User: The target is a GTA-gp10 family protein from Shimia thalassica.

Target sequence: MSILKEAPRGGVLEEVGGQRRPLLLKTEGIETFEDTHRAIYEVYDGLFGRSAKPKSKEVRDLIALGLVGGGMPTAEADAIVEGFGPKDLPGLLKVAQAMVGIAFHPDVEDQLDDYEGEENALEKPQANPS

Starting minibinder: SNLSVKELKEEFRRRLARPAREASLLRNIVVILNDVERAGGDAEAVERELDNYLRAGGDPAAVRAMREILRE

Predicted complex (target, then binder):
């Protein structure tokens, strides 16, 4: 999509395969992941260093499921992640961290939008912000 | 730092409102702060989580930005 200016709600816009692509880890994607892999909460903890690091297949599958949640057909998403080699894994890890983190904390993006909107409107005083 | 995790979140978000280029890289720090706050942790817990994040391949520049606030 040539007009991908903002991340989908609850998702992220990240570079995957040389293009900025929307990723959104939907409930259906989480369930599909858990059918094959460990619990999503354990992978989340691993992505943030609290438990065992995710395996490479876990990272690639999360990215593919995120691409599908962001609107990409399954076959295309699978082909993209199958094309990555070991040198790409550190970058994919960072995308997975962002995607899963925001999926579990979607209000971070809302607060960033509110801050930008509030900053743009700060030329007007607010008598009682809440 | 004597700032609470809630105050650390507010200060970090204020700094995120600056040039947006780094915003996507810094979001994970806010995610970490939310996790620490939910667990009832303090600034020391934030430092431990930042170390965990670096070991997991997290962004060193984002961690440095958070640590600058912690040192103030």
């Amino acid at each position: 999509m040539s007009i991908l200016k903002e991340a989908p709600r609850g998702g992220v816009l990240e570079e995957v395969g040389g293009q900025r692509r929307p990723l959104l880890l939907k409930t259906e994607g989480i369930e599909t992941f858990e059918d094959t892999h460990r619990a999503i909460y354990e992978v989340y903890d691993g992505l943030f260093g609290r438990s065992a690091k995710p395996k490479s297949k876990e990272v690639r599958d999360l990215i593919a499921l995120g691409l599908v949640g962001g609107g990409m057909p399954t076959a295309e998403a699978d082909a993209i992640v199958e094309g990555f080699g070991p040198k790409d894994l550190p970058g994919l890890l960072k995308v997975a961290q962002a995607m899963v983190g925001i999926a579990f904390h979607p209000d971070v993006e809302d607060q960033l939008d509110d801050y930008e909107g509030e900053e743009n409107a700060l030329e007007k005083p607010q008598a009682n912000p809440s | 730092s004597n700032l609470s995790v809630k105050e650390l979140k507010e200060e970090f978000r204020r700094r995120l409102a600056r040039p947006a280029r780094e915003a996507s890289l810094l979001r994970n720090i806010v995610v970490i702060l939310n996790d620490v706050e939910r667990a009832g942790g303090d600034a020391e817990a934030v430092e431990r989580e930042l170390d965990n994040y670096l070991r997991a391949g997290g962004d060193p520049a984002a961690v440095r930005a958070m640590r600058e606030i912690l040192r103030e």

Advisor: Every structure and binding outcome here is a computed prediction, with nothing measured in the lab.

User: The first step swaps R to F at position 14, in the binder's helix 1, where the arginine rests against target Y115. What happens?

Advisor: The swap is predicted to be very harmful, so the starting design remains the running best. The variant has no reliable placement on the target, leaving no new contacts to explain the loss.

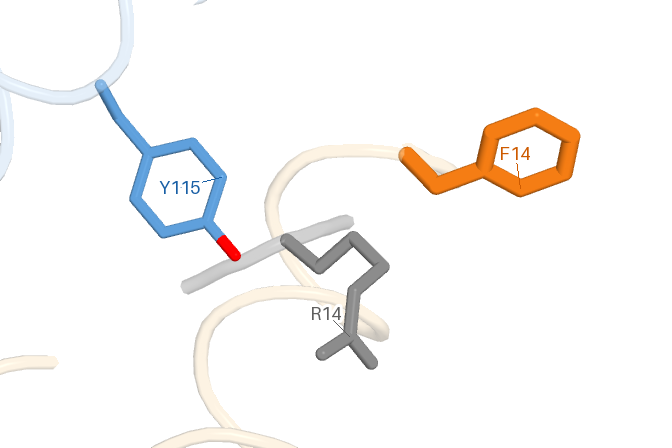
R to F at position 14 is overlaid on the earlier pose near target Y115, with the old side chain gray, the new one orange and the target blue. Each close-up shows one of several predicted models, with close polar atoms joined by dashes; some don't hold up in repeat predictions, and the text doesn't count them.

User: What about N to L at position 34, in helix 2? The asparagine lies against target H105.

Advisor: This is predicted to be harmless but no gain, and it is not kept. Leucine still meets target H105 and also reaches Q111, whose hydrogen bond passes from binder R13 to binder K9. These changes may roughly cancel.

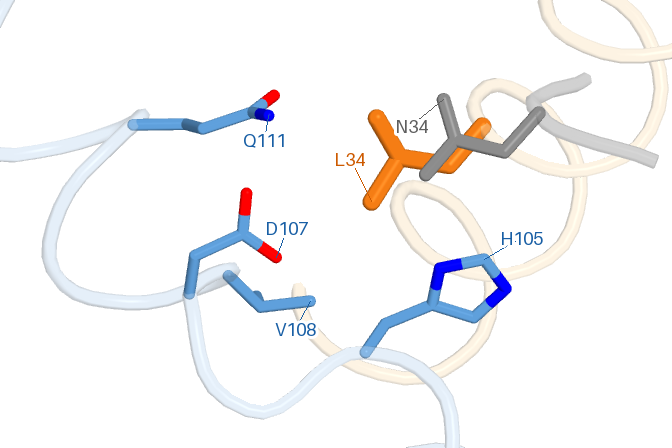
N to L at position 34 is shown with target H105, D107, V108 and Q111.

User: In helix 3, binder N52 touches target G49. How does N to T at position 52 fare?

Advisor: It is predicted to be harmful, so N52 stays. Threonine finds no lasting contact, the binder shifts, and its R13 loses the hydrogen bond to target Q111. A side chain branching close to the backbone may fit poorly here.

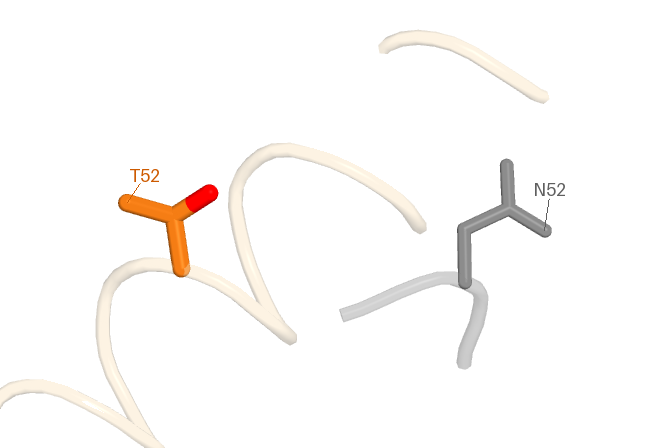
N to T at position 52 is shown with the old binder overlaid on the new pose.

User: Binder D35, in helix 2, hydrogen bonds to target Y44 and H105 and forms a salt bridge with R50. What does D to Q at position 35 do?

Advisor: The prediction is that it is severely harmful. No dependable bound arrangement emerges. Glutamine is longer and uncharged, so it probably cannot satisfy this polar cluster as aspartate does.

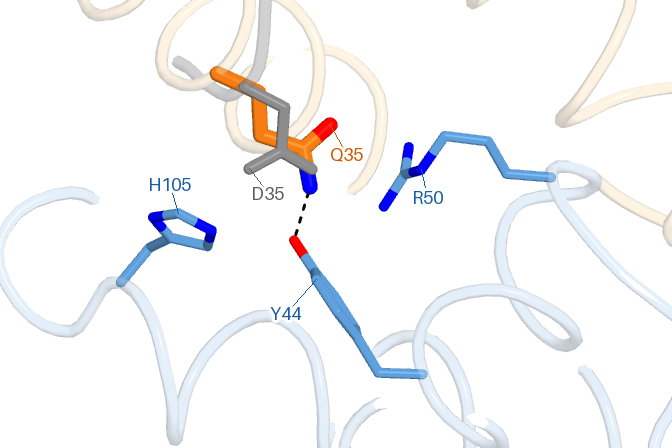
D to Q at position 35 appears with target Y44, R50 and H105.

User: Back at the arginine that leans on target Y115, what about R to L at position 14?

Advisor: Leucine is also predicted to be very harmful. Again the binder cannot be placed with confidence. Since aromatic and aliphatic replacements both fail, arginine's charge or long, polar reach may matter, though its contact with Y115 does not establish why.

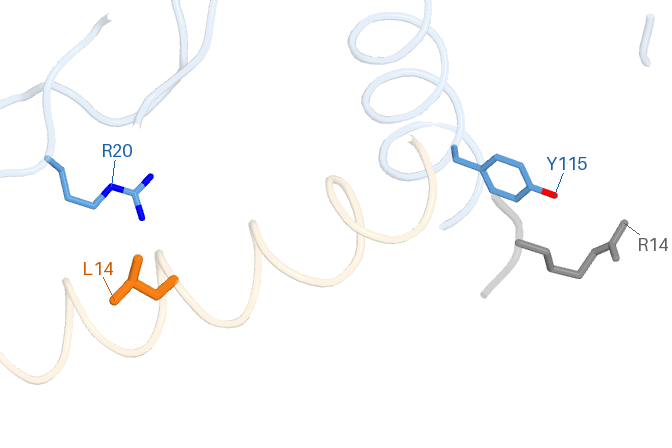
R to L at position 14 is overlaid on the earlier pose, beside target R20 and Y115.

User: Binder A56, in helix 3, sits against target F48 and hydrogen bonds through its backbone to Q97. What follows from A to L at position 56?

Advisor: That swap is predicted to be harmful and is dropped. Leucine holds no stable contact, and the binder moves, separating its R27 from target E109, its N28 from target F48 and its V31 from target Y44. The extra bulk probably does not fit.

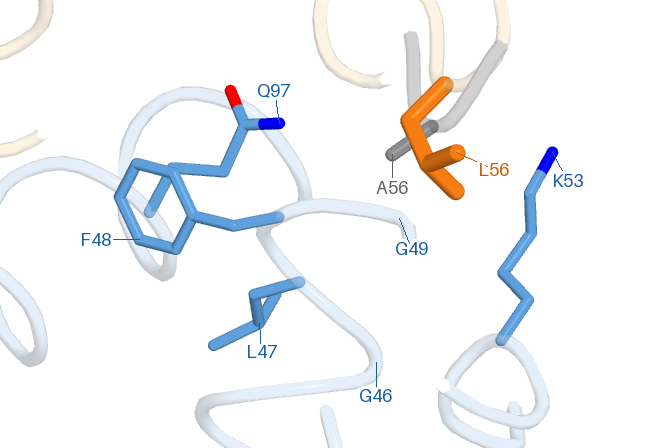
A to L at position 56 is shown with target G46, L47, F48, G49, K53 and Q97.

User: And L to Y at position 16, in helix 1? The leucine only grazes target L112.

Advisor: This step is predicted to be helpful, and the Y16 variant becomes the running best. Tyrosine makes no consistent target contact, but binder R13 gains a hydrogen bond to the backbone of target Q111. The benefit may be indirect, perhaps through how helix 1 sits.

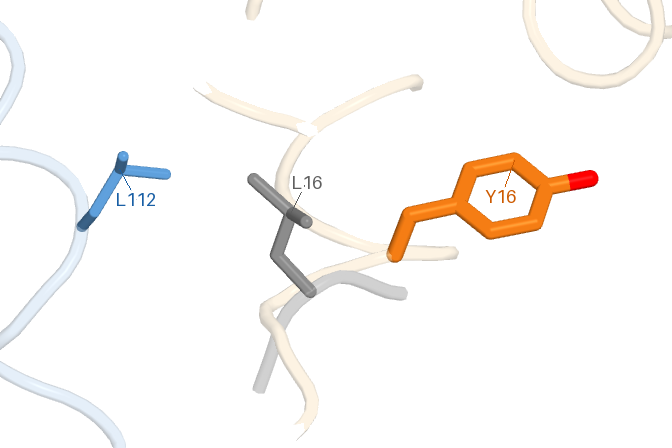
L to Y at position 16 is shown near target L112.

User: Binder R13, in helix 1, now lies against target Q111 and bonds to its backbone. What about R to K at position 13?

Advisor: Lysine is predicted to be harmless, leaving the running best unchanged. It hydrogen bonds to target Q111 and lies along L112 and Y115, so one long, positive side chain seems able to replace the other.

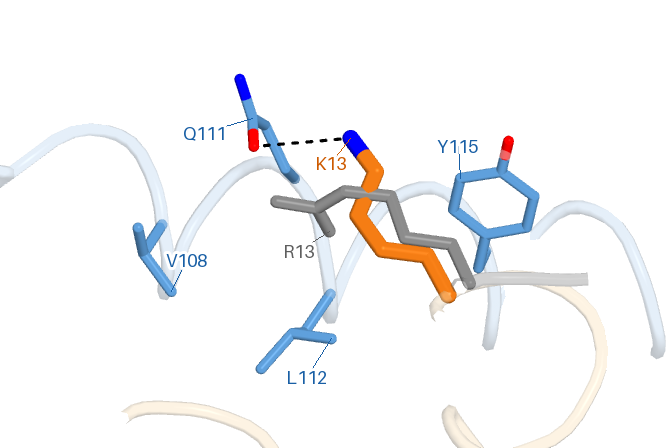
R to K at position 13 appears with target V108, Q111, L112 and Y115.

User: How does A to Y at position 56 turn out, replacing the alanine that meets target F48 and Q97?

Advisor: It is predicted to be strongly harmful. The backbone bond to Q97 survives, but tyrosine lies against target G49 and K53 instead of F48, and binder E49 loses its packing against target R50. The ring is probably too large for alanine's place, and contacts gained elsewhere do not compensate.

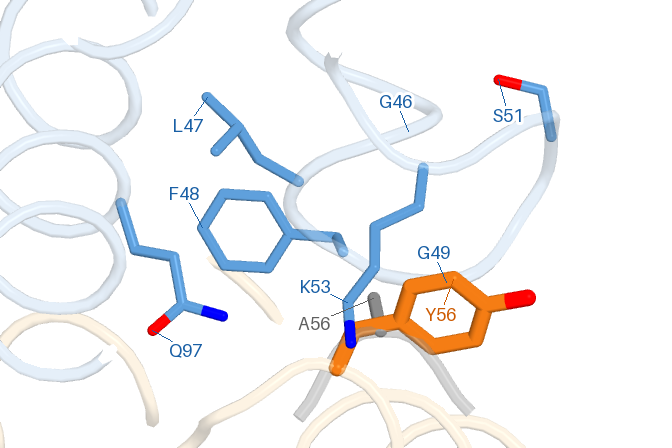
A to Y at position 56 is shown with target residues including F48, G49, K53 and Q97.

User: Binder A20, in helix 1, has no regular partner on the target. What does A to H at position 20 change?

Advisor: Very little: it is predicted to be harmless and is not carried forward. Histidine just brushes target E116, probably too lightly to matter.

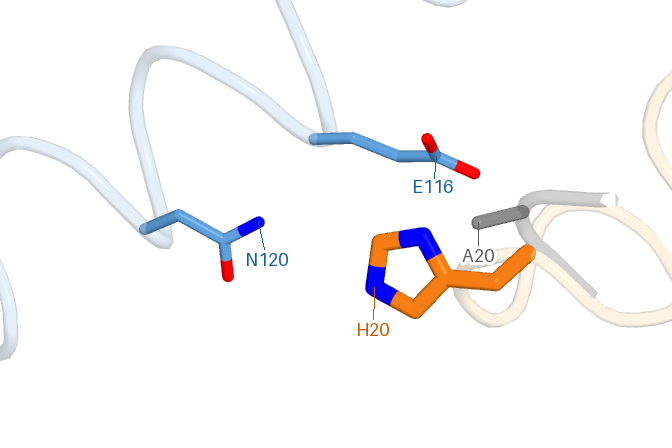
A to H at position 20 is shown with target E116 and N120.

User: What about R to F at position 13, where the arginine touches target Q111 and bonds to its backbone?

Advisor: Phenylalanine is predicted to be helpful, so F13 joins Y16 in the running best. The ring settles against target Q111, L112 and Y115, while binder R21 gains a salt bridge with target E116. Lysine also reaches this patch without a gain, suggesting that a nonpolar ring suits it better than a charged chain.

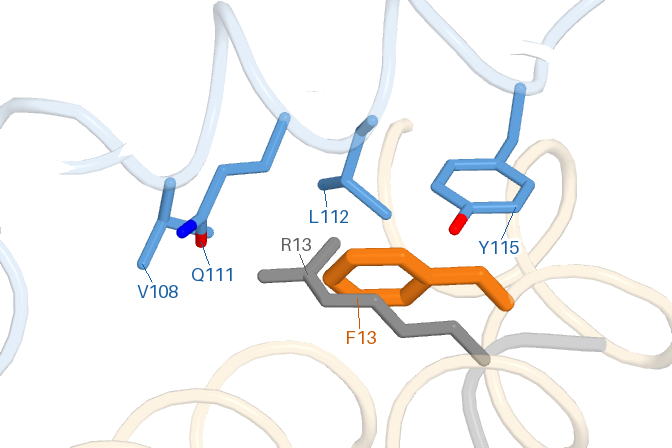
R to F at position 13 appears with target V108, Q111, L112 and Y115.

User: Binder E49, in helix 3, rests against target R50 in a salt bridge. What happens with E to D at position 49?

Advisor: The swap is predicted to be harmless, and E49 stays. The shorter aspartate only skims target F48 and R50, which suggests that this particular salt bridge is dispensable.

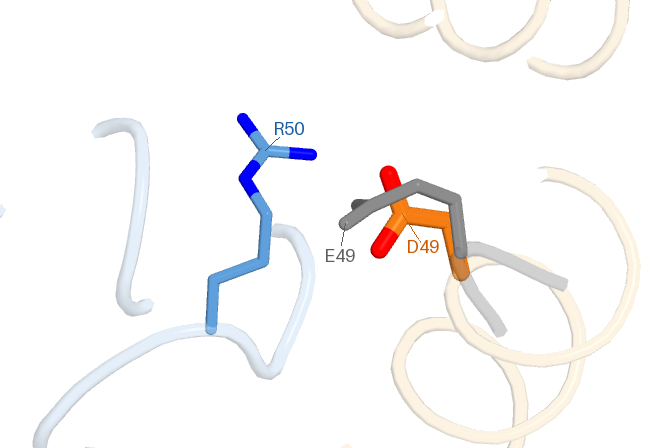
E to D at position 49 is shown beside target R50.

User: In the same helix, binder Y53 lies against target F48, and their backbones share a hydrogen bond. How does Y to S at position 53 do?

Advisor: Serine is predicted to be very harmful. It keeps the backbone bond and adds a hydrogen bond to target Q97, but the packing against F48 is gone. Binder A56 also loses its bond to Q97, and binder N34 leaves target H105. The ring likely provides a fit that a small polar group cannot replace.

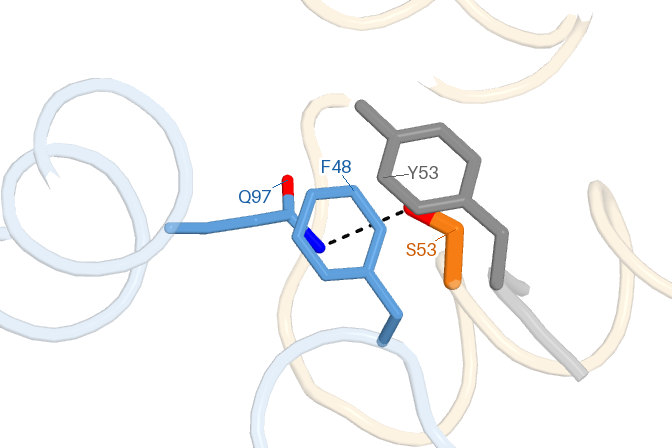
Y to S at position 53 appears with target F48 and Q97.

User: Binder R27, in helix 2, forms salt bridges with target E14 and E109. What about R to K at position 27?

Advisor: It is predicted to be harmless, with no gain to displace R27. Lysine keeps the bridge to target E109 and stretches along I102, V108 and L112, which may offset losing E14.

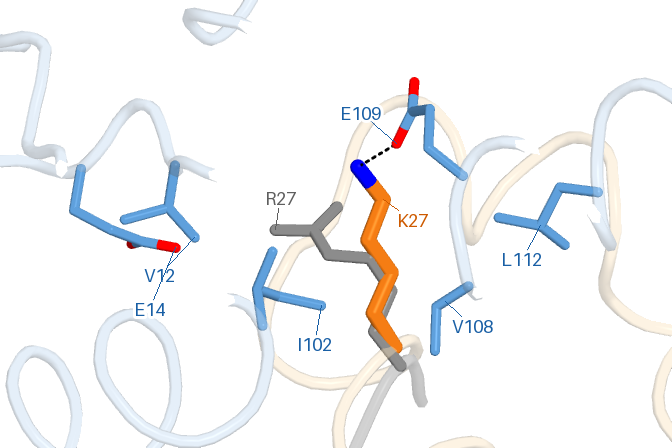
R to K at position 27 is shown with target V12, E14, I102, V108, E109 and L112.

User: In helix 1, binder R21 pairs with the acidic target residues E109, D113 and E116. What does R to V at position 21 do?

Advisor: This step is predicted to be harmful. Valine makes no sustained contact, and hydrogen bonds from binder S24 to target E14 and from binder N34 to target Q111 disappear too. Removing a positive charge from this acidic stretch is the likely cost.

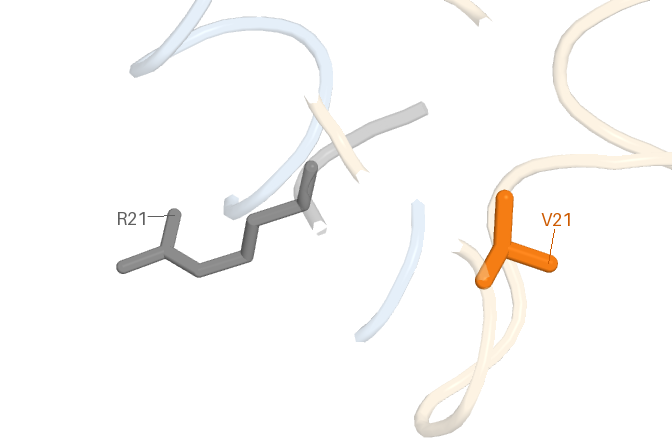
R to V at position 21 is shown with the old binder overlaid on the new pose.

User: And R to V at position 27, replacing the arginine that bridges target E14 and E109?

Advisor: Valine is predicted to be harmful here too. It touches target I102 but forms neither salt bridge, and that nonpolar contact is apparently a poor exchange.

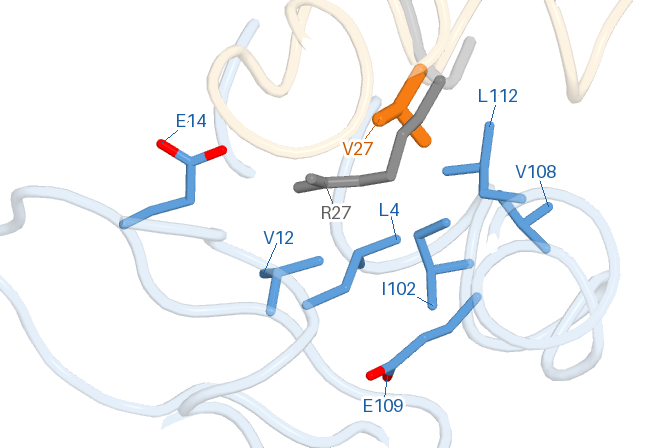
R to V at position 27 appears with target residues including E14, I102 and E109.

User: With those same salt bridges as the starting point, what about R to Y at position 27?

Advisor: The predicted effect is harmful, so R27 remains. Tyrosine lies against target I102, V108 and L112, as lysine does, but has no salt bridge. Taken together, the swaps at this position suggest that positive charge matters beyond the packing.

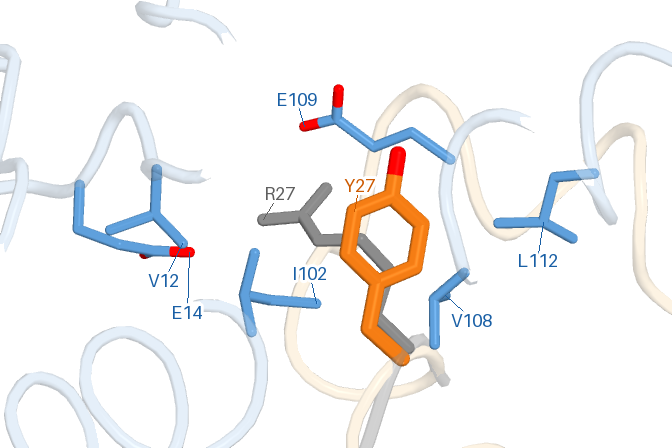
R to Y at position 27 is shown with target V12, E14, I102, V108, E109 and L112.

User: What happens with A to S at position 56, where the alanine touches target F48 and bonds to Q97?

Advisor: Serine is predicted to be harmful and is not kept. Both interactions persist, so the contacts do not explain the loss. A hydroxyl may be unwelcome beside F48; with leucine and tyrosine also losing, the site seems to prefer something both small and nonpolar.

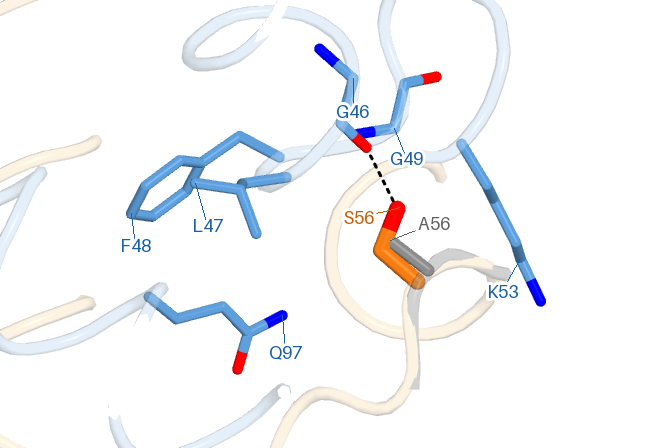
A to S at position 56 appears with target G46, L47, F48, G49, K53 and Q97.

User: Binder A23, in the loop between helices 1 and 2, has no persistent target contact. How does A to D at position 23 fare?

Advisor: It is predicted to be helpful, and D23 enters the running best. Aspartate forms a salt bridge with K124 in a target loop, probably adding an anchor where alanine offers none.

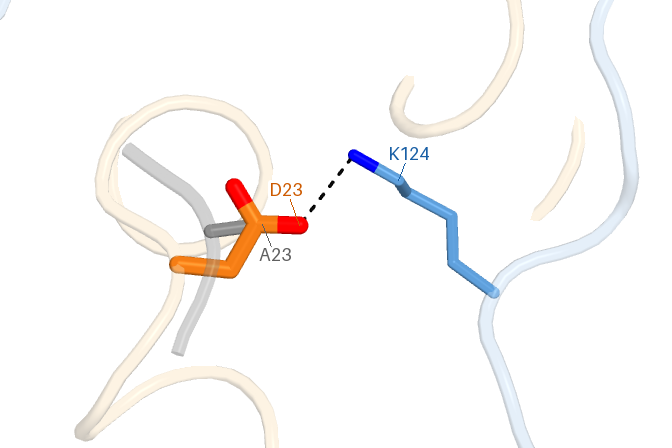
A to D at position 23 is shown beside target K124.

User: Which design comes out best overall?

Advisor: The best-ranked variant combines L to Y at position 16, R to F at position 13 and A to D at position 23. It is predicted to be far better than the start, with a confidently modelled interface.

Its sequence: SNLSVKELKEEFFRRYARPAREDSLLRNIVVILNDVERAGGDAEAVERELDNYLRAGGDPAAVRAMREILRE

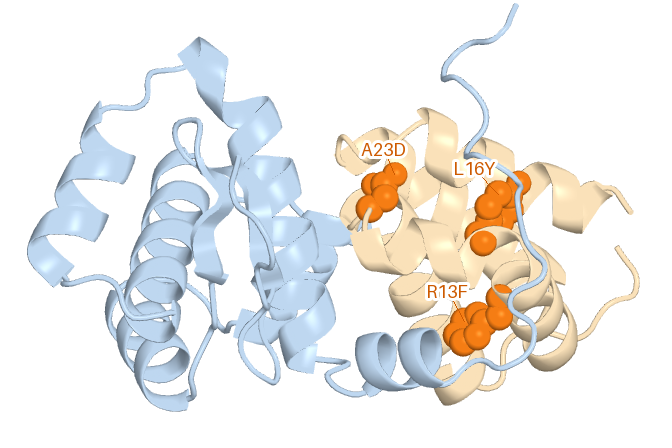
The whole final complex shows the target in pale blue and the binder in pale orange, with side chains that differ from the start as orange spheres.

User: What does this target want from a binder?

Advisor: The predictions favor a close fit around target F48, which binder N28, V31, I32, Y53 and A56 surround. Position 53 does much better with its ring than with serine, and position 56 prefers alanine to the larger or more polar residues tried. Nearby, binder D35 supplies the short, acidic side chain that suits target Y44, R50 and H105.

Along target Q111, L112 and Y115, they favor phenylalanine at binder position 13 and arginine at 14, with tyrosine at 16 apparently helping indirectly. They also favor matched charges: arginine at binder position 21 facing target D113 and its acidic neighbors, arginine or lysine at 27 facing target E109, and aspartate at 23 facing target K124.

Binder positions 20, 34 and 49 tolerate the swaps tried. For predicted binding, the changes to avoid are hydrophobic replacements for the arginines at 14, 21 and 27, glutamine at 35, threonine at 52, loss of the ring at 53, and added bulk or polarity at 56.